Side-chain choices for a minibinder against a protein adenylyltransferase

This site on a protein adenylyltransferase posed a problem of mixed chemistry. A helix displayed aromatic and methionine side chains among acidic and basic ones, so a binder had to cover nonpolar surface while leaving the nearby charges either paired or exposed to water.

Target sequence: MLTADDILGALAEHRERIRSLGVRRIGVFGSFARGEEHEESDIDILIEFKEGGRSFDTYMDLKFFLEDLFGRRVDLVDRDAIKPALAPHILRNVRYVPGV

Starting binder, 65 residues: MTEARRREEDRLFRKARRLEEAGRIDEAMALLRQIAREHPEYARAAYILMMFLRPDENFYEPIPF

All structures and outcomes below were computational predictions, and none was checked by experiment. Each mutant was made from, and compared with, the best design so far, called the incumbent. Residues belong to the binder unless identified as the target's.

1. I63V shortened a residue in the C-terminal loop that only grazed target A81 and L86. The mutant scored about level with the incumbent and was not kept. V63 still brushed target A81, and the missing methyl group had probably contributed little to so light a contact.

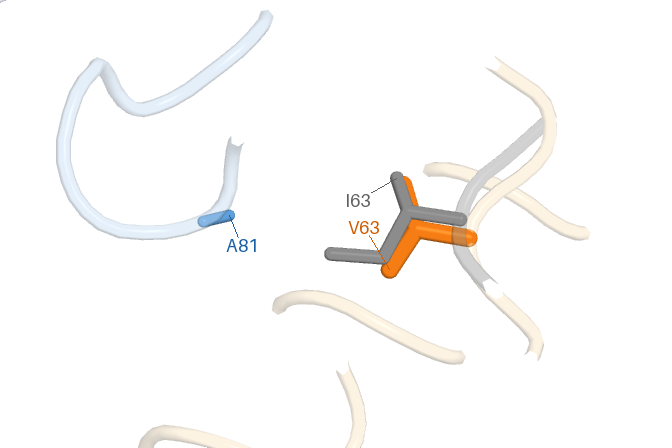
I63V is shown beside target A81, with the old side chain in gray, the new one in orange and the target in blue. Each close-up shows one of several predicted models, with close polar atoms joined by dashes; some don't hold up in repeat predictions, and the text doesn't count them.

2. F52R put a positive charge in helix 3, where the phenylalanine had rested against target R54, S55, Y59 and D78. The predicted effect was negative, and F52 stayed. No reliable pose emerged, so the new contacts were unknown. Arginine might have paired with target D78, but it may have been costly to bury near target R54.

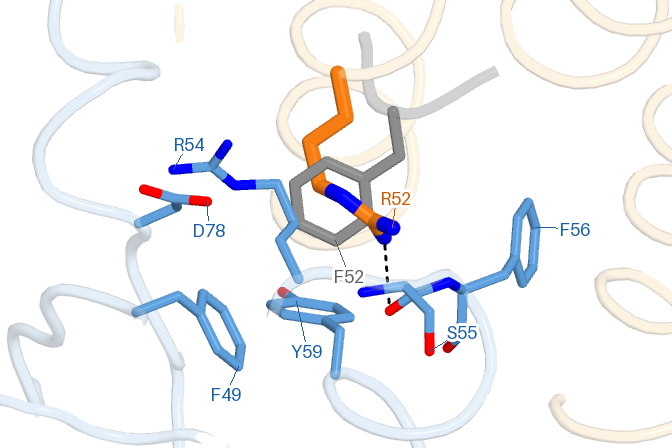
F52R is shown with target R54, S55, Y59 and D78.

3. M51F and L53T changed helix 3 residues that touched target A81 and F56, respectively. The mutant scored far below the incumbent and was dropped. It could not be placed on the target with confidence. A smaller, more polar threonine might have covered target F56 poorly, although this pair alone could not show which edit was responsible.

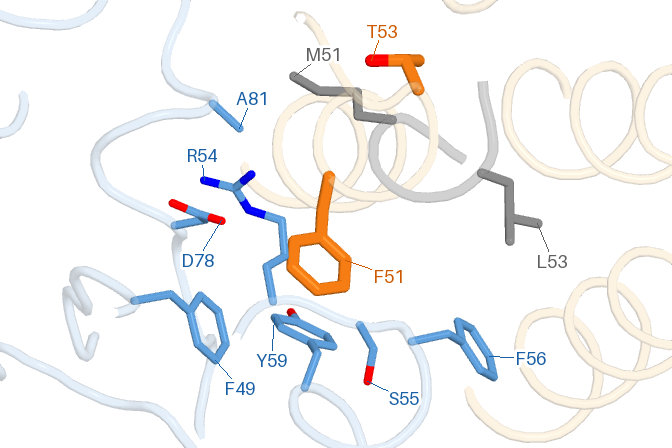
M51F and L53T are shown among target residues including F56, Y59 and A81.

4. L32W enlarged a helix 2 residue that just reached target F56, while F52L replaced the ring lying against target R54, S55, Y59 and D78. Together they were expected to reduce affinity greatly, and neither was retained. The bound arrangement was uncertain. Tryptophan may have crowded the binder's helices, or leucine may have had an unsuitable shape for position 52.

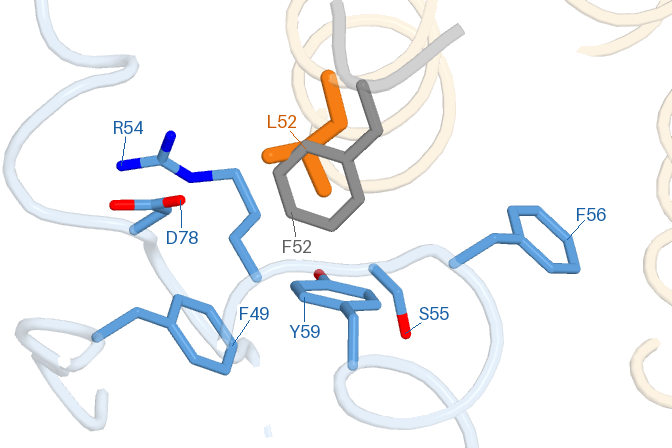
F52L is shown with target R54, S55, Y59 and D78.

5. M51F, on its own, replaced the methionine that contacted target A81. The predicted effect was positive, and this mutant became the incumbent. F51 lay against both target D80 and A81, suggesting that a broad, rigid ring covered this edge of the site better. The result also pointed to L53T, alone or through the combination, as the liability in mutant 3.

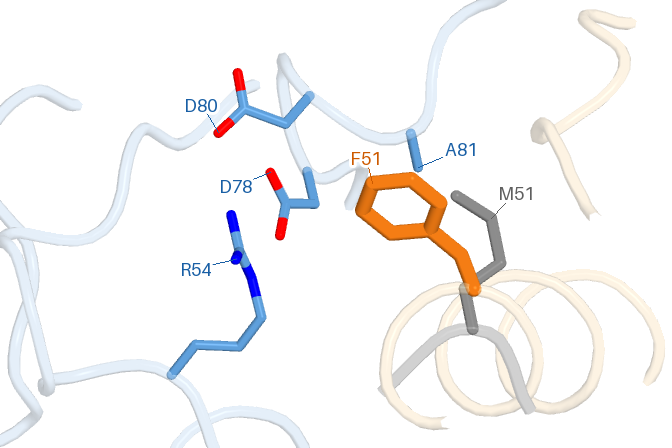
M51F is shown with target R54, D78, D80 and A81.

6. Y60A and E61D trimmed two loop residues: the tyrosine had leaned on target A81, and the glutamate had formed a salt bridge with target K83. Predicted affinity was essentially unchanged, so the incumbent stood. Both new residues merely skimmed target K83, while F65 gained contact with target L86. Either the old contacts were worth little or the loop compensated for them.

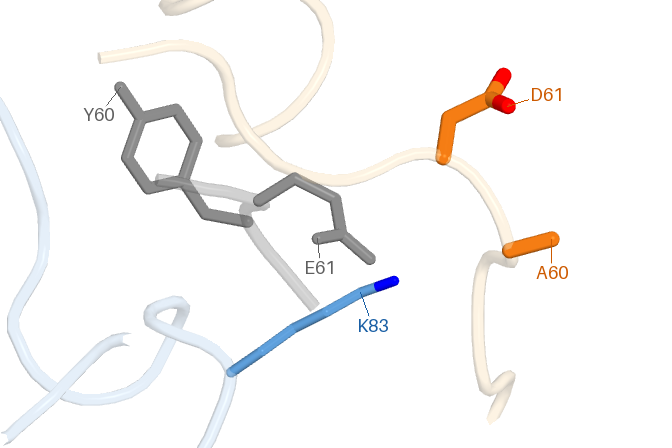
Y60A and E61D are shown near target K83, with the old binder laid onto the new pose.

7. I48K and L49V altered the middle of helix 3, where I48 touched target Y59 and V77, and L49 touched target F56 and Y59. The predicted effect was strongly negative, and the pair was discarded. There was no dependable pose to inspect. Lysine probably brought charge onto a nonpolar patch, and valine may have left a gap, but their effects were not separated.

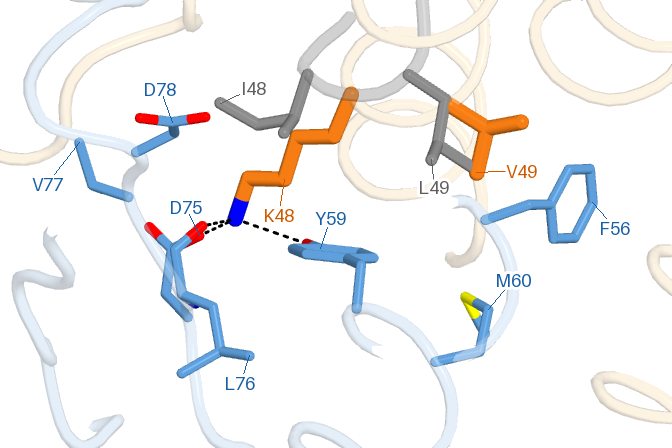
I48K and L49V are shown with target F56, Y59, M60 and V77.

8. F52I exchanged the ring contacting target R54, S55, Y59 and D78 for a beta-branched side chain. This mutant scored far above the incumbent and replaced it. I52 kept target R54, S55 and Y59 but gave up D78; meanwhile F51 reached target R54, and M1 reached target R73. The compact side chain may have let the helix settle more closely. Leucine is just as compact, however, so mutant 4 presumably suffered from its different branching or from L32W.

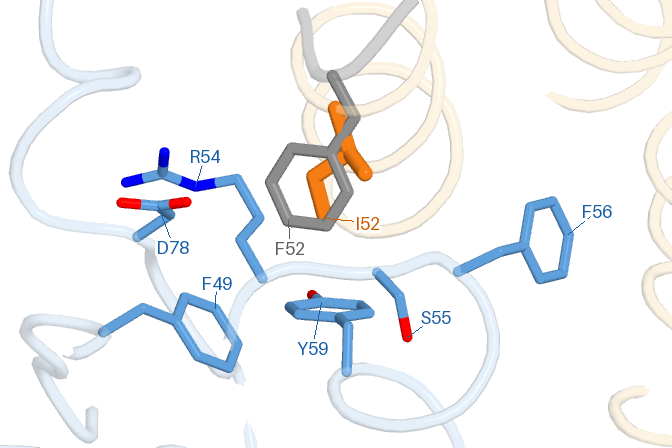
F52I is shown with target R54, S55, Y59 and D78.

9. R6F replaced a helix 1 arginine that formed a salt bridge with target D68. The edit was expected to reduce affinity and was not carried forward. F6 lay against target R72 instead, and contacts disappeared between E9 and target F64, Y60 and target I82, and I63 and target V77. An aromatic contact at this charged rim was apparently a poor trade for an ion pair.

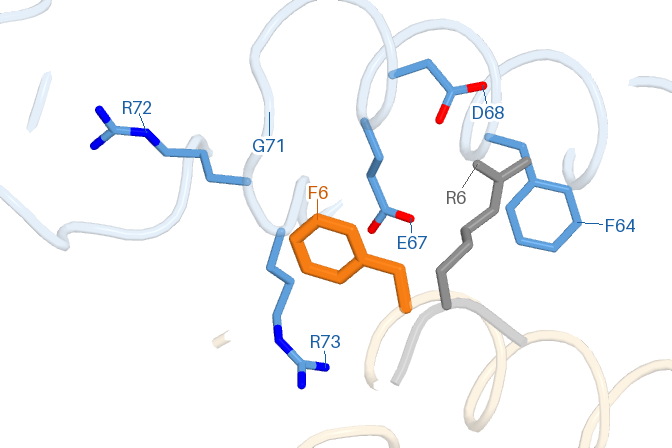
R6F is shown with target F64, D68, R72 and R73.

10. F13D introduced an acid where helix 1 met target M60, and F65Y added a hydroxyl to the terminal ring, which touched target H89 and I90. The mutant scored far below the incumbent and was set aside. D13 still contacted target M60, whereas Y65 moved to target G30 and D44 and made a backbone hydrogen bond with target R34. I63 lost target V77. A carboxylate against methionine was a plausible cost, but so was the displaced tail.

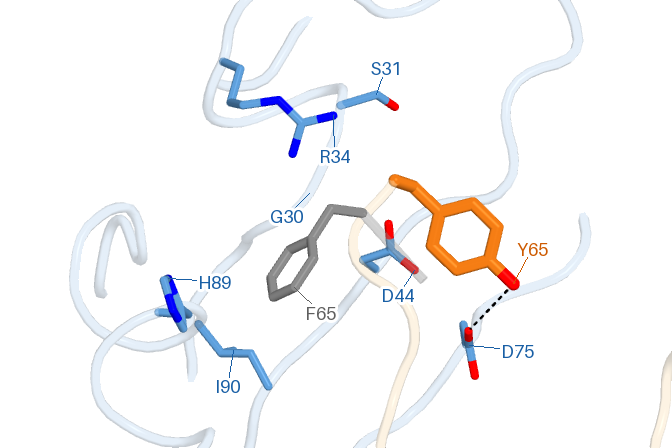
F65Y is shown with target G30, R34, D44, H89 and I90.

11. A16L enlarged a residue facing target F56, and F51N replaced the ring covering target R54, D80 and A81. A large reduction in affinity was expected, so the incumbent remained. L16 still met target F56, but N51 only grazed target R54. Elsewhere, F13 gained target F64, E20 approached the like-charged target D57, and E9 lost its salt bridge with target K63, among other shifts. Losing the ring's coverage would fit mutant 5, although the bulkier L16 may also have moved helix 1.

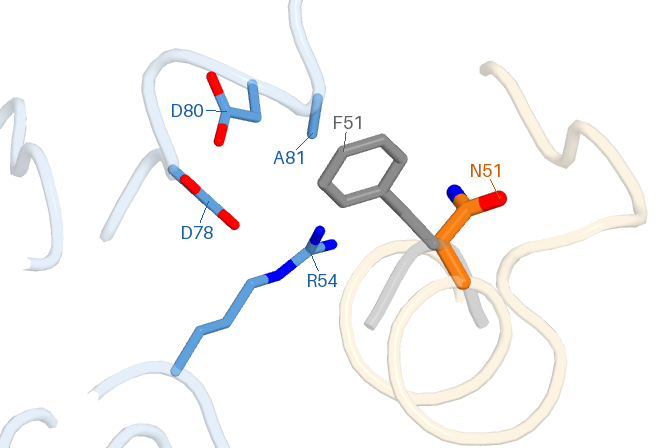
F51N is shown with target R54, D78, D80 and A81.

12. E21R reversed the charge of a helix 1 glutamate lying close to target D57. The predicted effect was neutral, and the edit was not kept. R21 formed a salt bridge with target D57, but E20 now sat near that same acid, M1 lost target R73, and Y60 lost target A81 and I82. These changes may have offset the new pair, and exposed salt bridges often yield little because water competes for both partners.

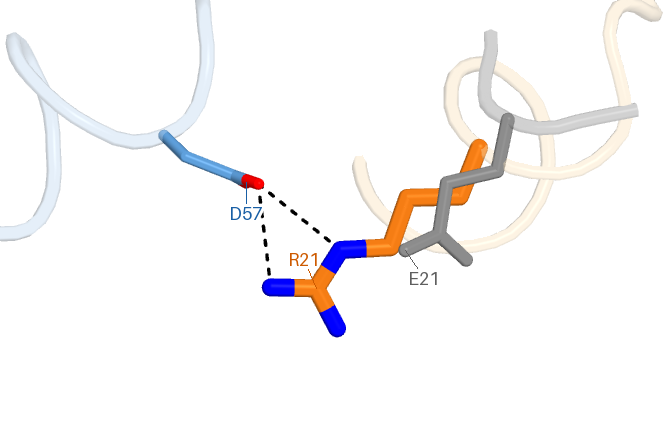
E21R is shown with target D57.

13. R5E reversed a helix 1 charge near target R73, while Y60E replaced the loop tyrosine that contacted target A81, I82 and K83. The pair was expected to enhance affinity, and both edits passed into the new incumbent. Neither glutamate held a lasting contact with the target, and F65 took over target V77 from I63. Relief of repulsion from target R73 was one possibility, but the contacts did not settle the cause or credit either edit.

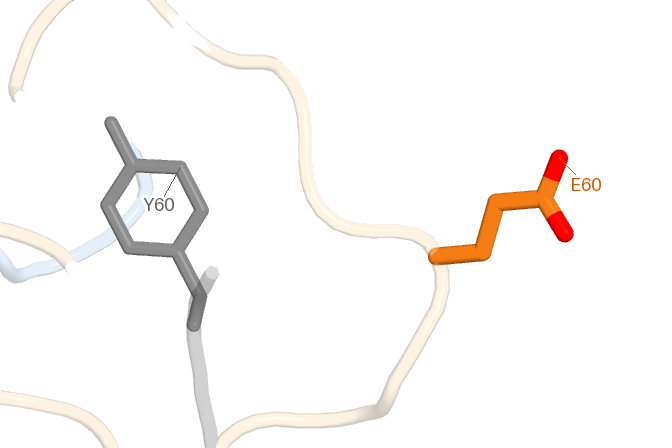
Y60E is shown with the old binder laid onto the new pose and no target residue close enough to draw.

14. D10R changed a helix 1 aspartate resting on target F64, and Y42L changed a helix 3 tyrosine that brushed target R73. Scoring above the incumbent, this mutant took its place. R10 lay against target F64, hydrogen-bonded to its backbone and formed a salt bridge with target D68; L42 had no persistent partner on the target. Arginine's long stem and charged tip seemed well suited to an aromatic ring beside an acid, though a contribution from Y42L could not be excluded.

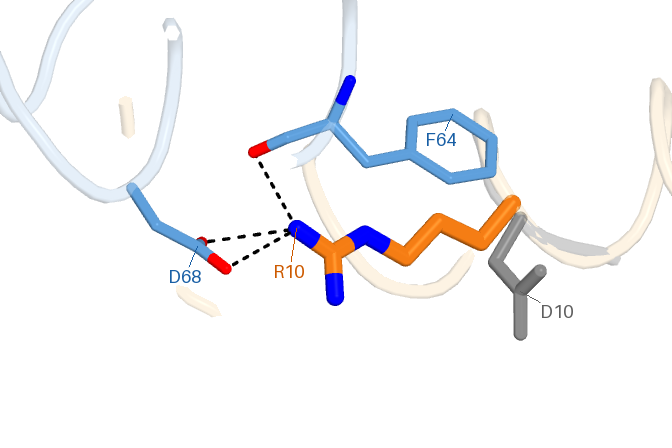
D10R is shown with target F64 and D68.

15. E61D shortened a loop residue that by then had no stable target contact, and F65I replaced the ring touching target I90. No appreciable change in affinity was expected, and the incumbent was retained. D61 remained unengaged, I65 lightly touched target V77, I82, K83, L86 and I90, and L49 lost target M60. The tail seemed to tolerate a nonpolar side chain of another shape.

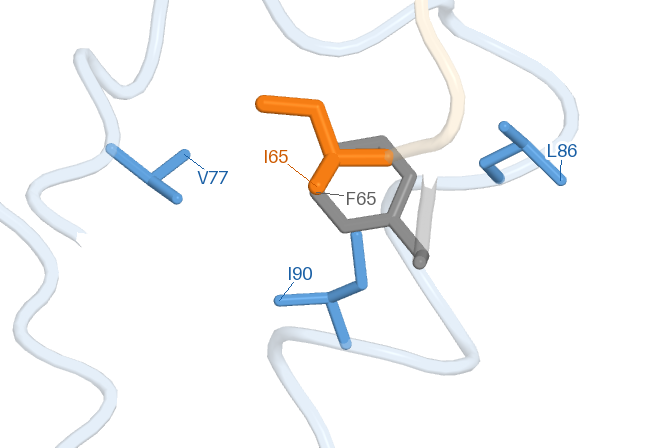
F65I is shown with target V77, L86 and I90, with the old binder laid onto the new pose.

16. R10L removed the arginine engaging target F64 and D68, and L49D put an acid in place of the leucine nestled against target F56, Y59 and M60. The predicted effect was strongly negative, and both edits were rejected. No trustworthy pose was obtained. Burying a carboxylate in that nonpolar cluster was probably expensive, and losing the polar contacts of R10 may have added to the cost.

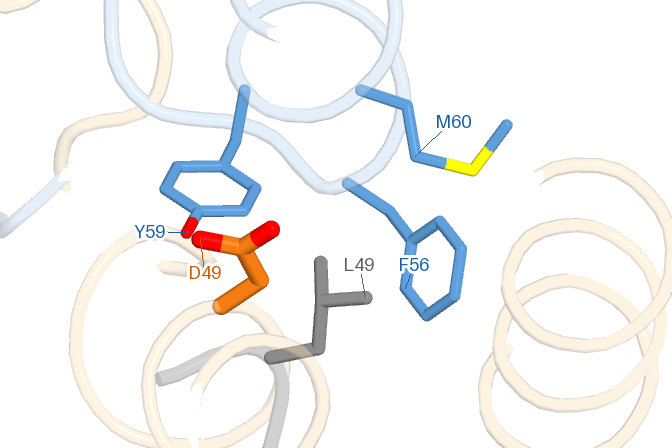
L49D is shown with target F56, Y59 and M60, with the mutant laid onto the earlier design's pose.

The best design overall was mutant 14, which carried R5E, D10R, Y42L, M51F, F52I and Y60E. It scored far above the starting binder, and its interface was predicted with confidence.

Final sequence: MTEAERREERRLFRKARRLEEAGRIDEAMALLRQIAREHPELARAAYILMFILRPDENFEEPIPF

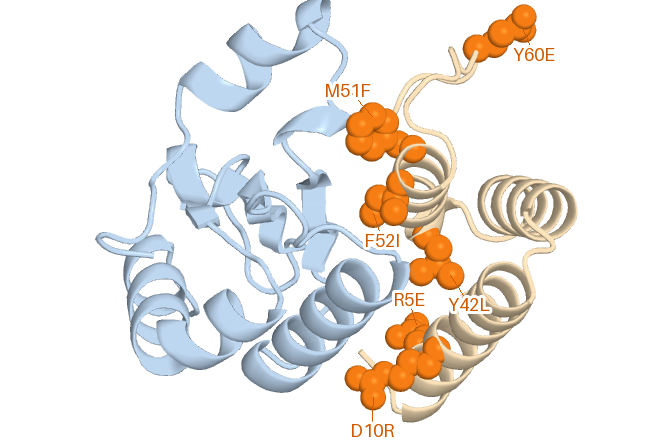
The whole final complex is shown with the target in pale blue, the binder in pale orange and the side chains that differ from the start as orange spheres.

For this target, the predictions favored a nonpolar center, with F13, A16, A45, I48, L49 and L53 covering target F56, Y59, M60 and V77. The clearest preferences, each isolated by a single edit, were isoleucine at 52 against target R54, S55 and Y59, and phenylalanine at 51 against target D80 and A81.

Around that center, they favored complementary charges. In the final model E9 paired with target K63, R10 with target D68, R17 with target D57, and R44 with target D44 and D75, although of these positions only 10 was varied, and never alone. Arginine was preferred to phenylalanine at 6, whereas an extra salt bridge at 21 brought no net gain. The C-terminal loop accepted several substitutions and seemed less demanding than the helices.

The main thing to avoid was a charged or polar side chain in the nonpolar contact surface. Every mutant with one at 13, 48, 49, 51, 52 or 53 scored below its incumbent, although all but F52R carried a second edit that could have shared the blame.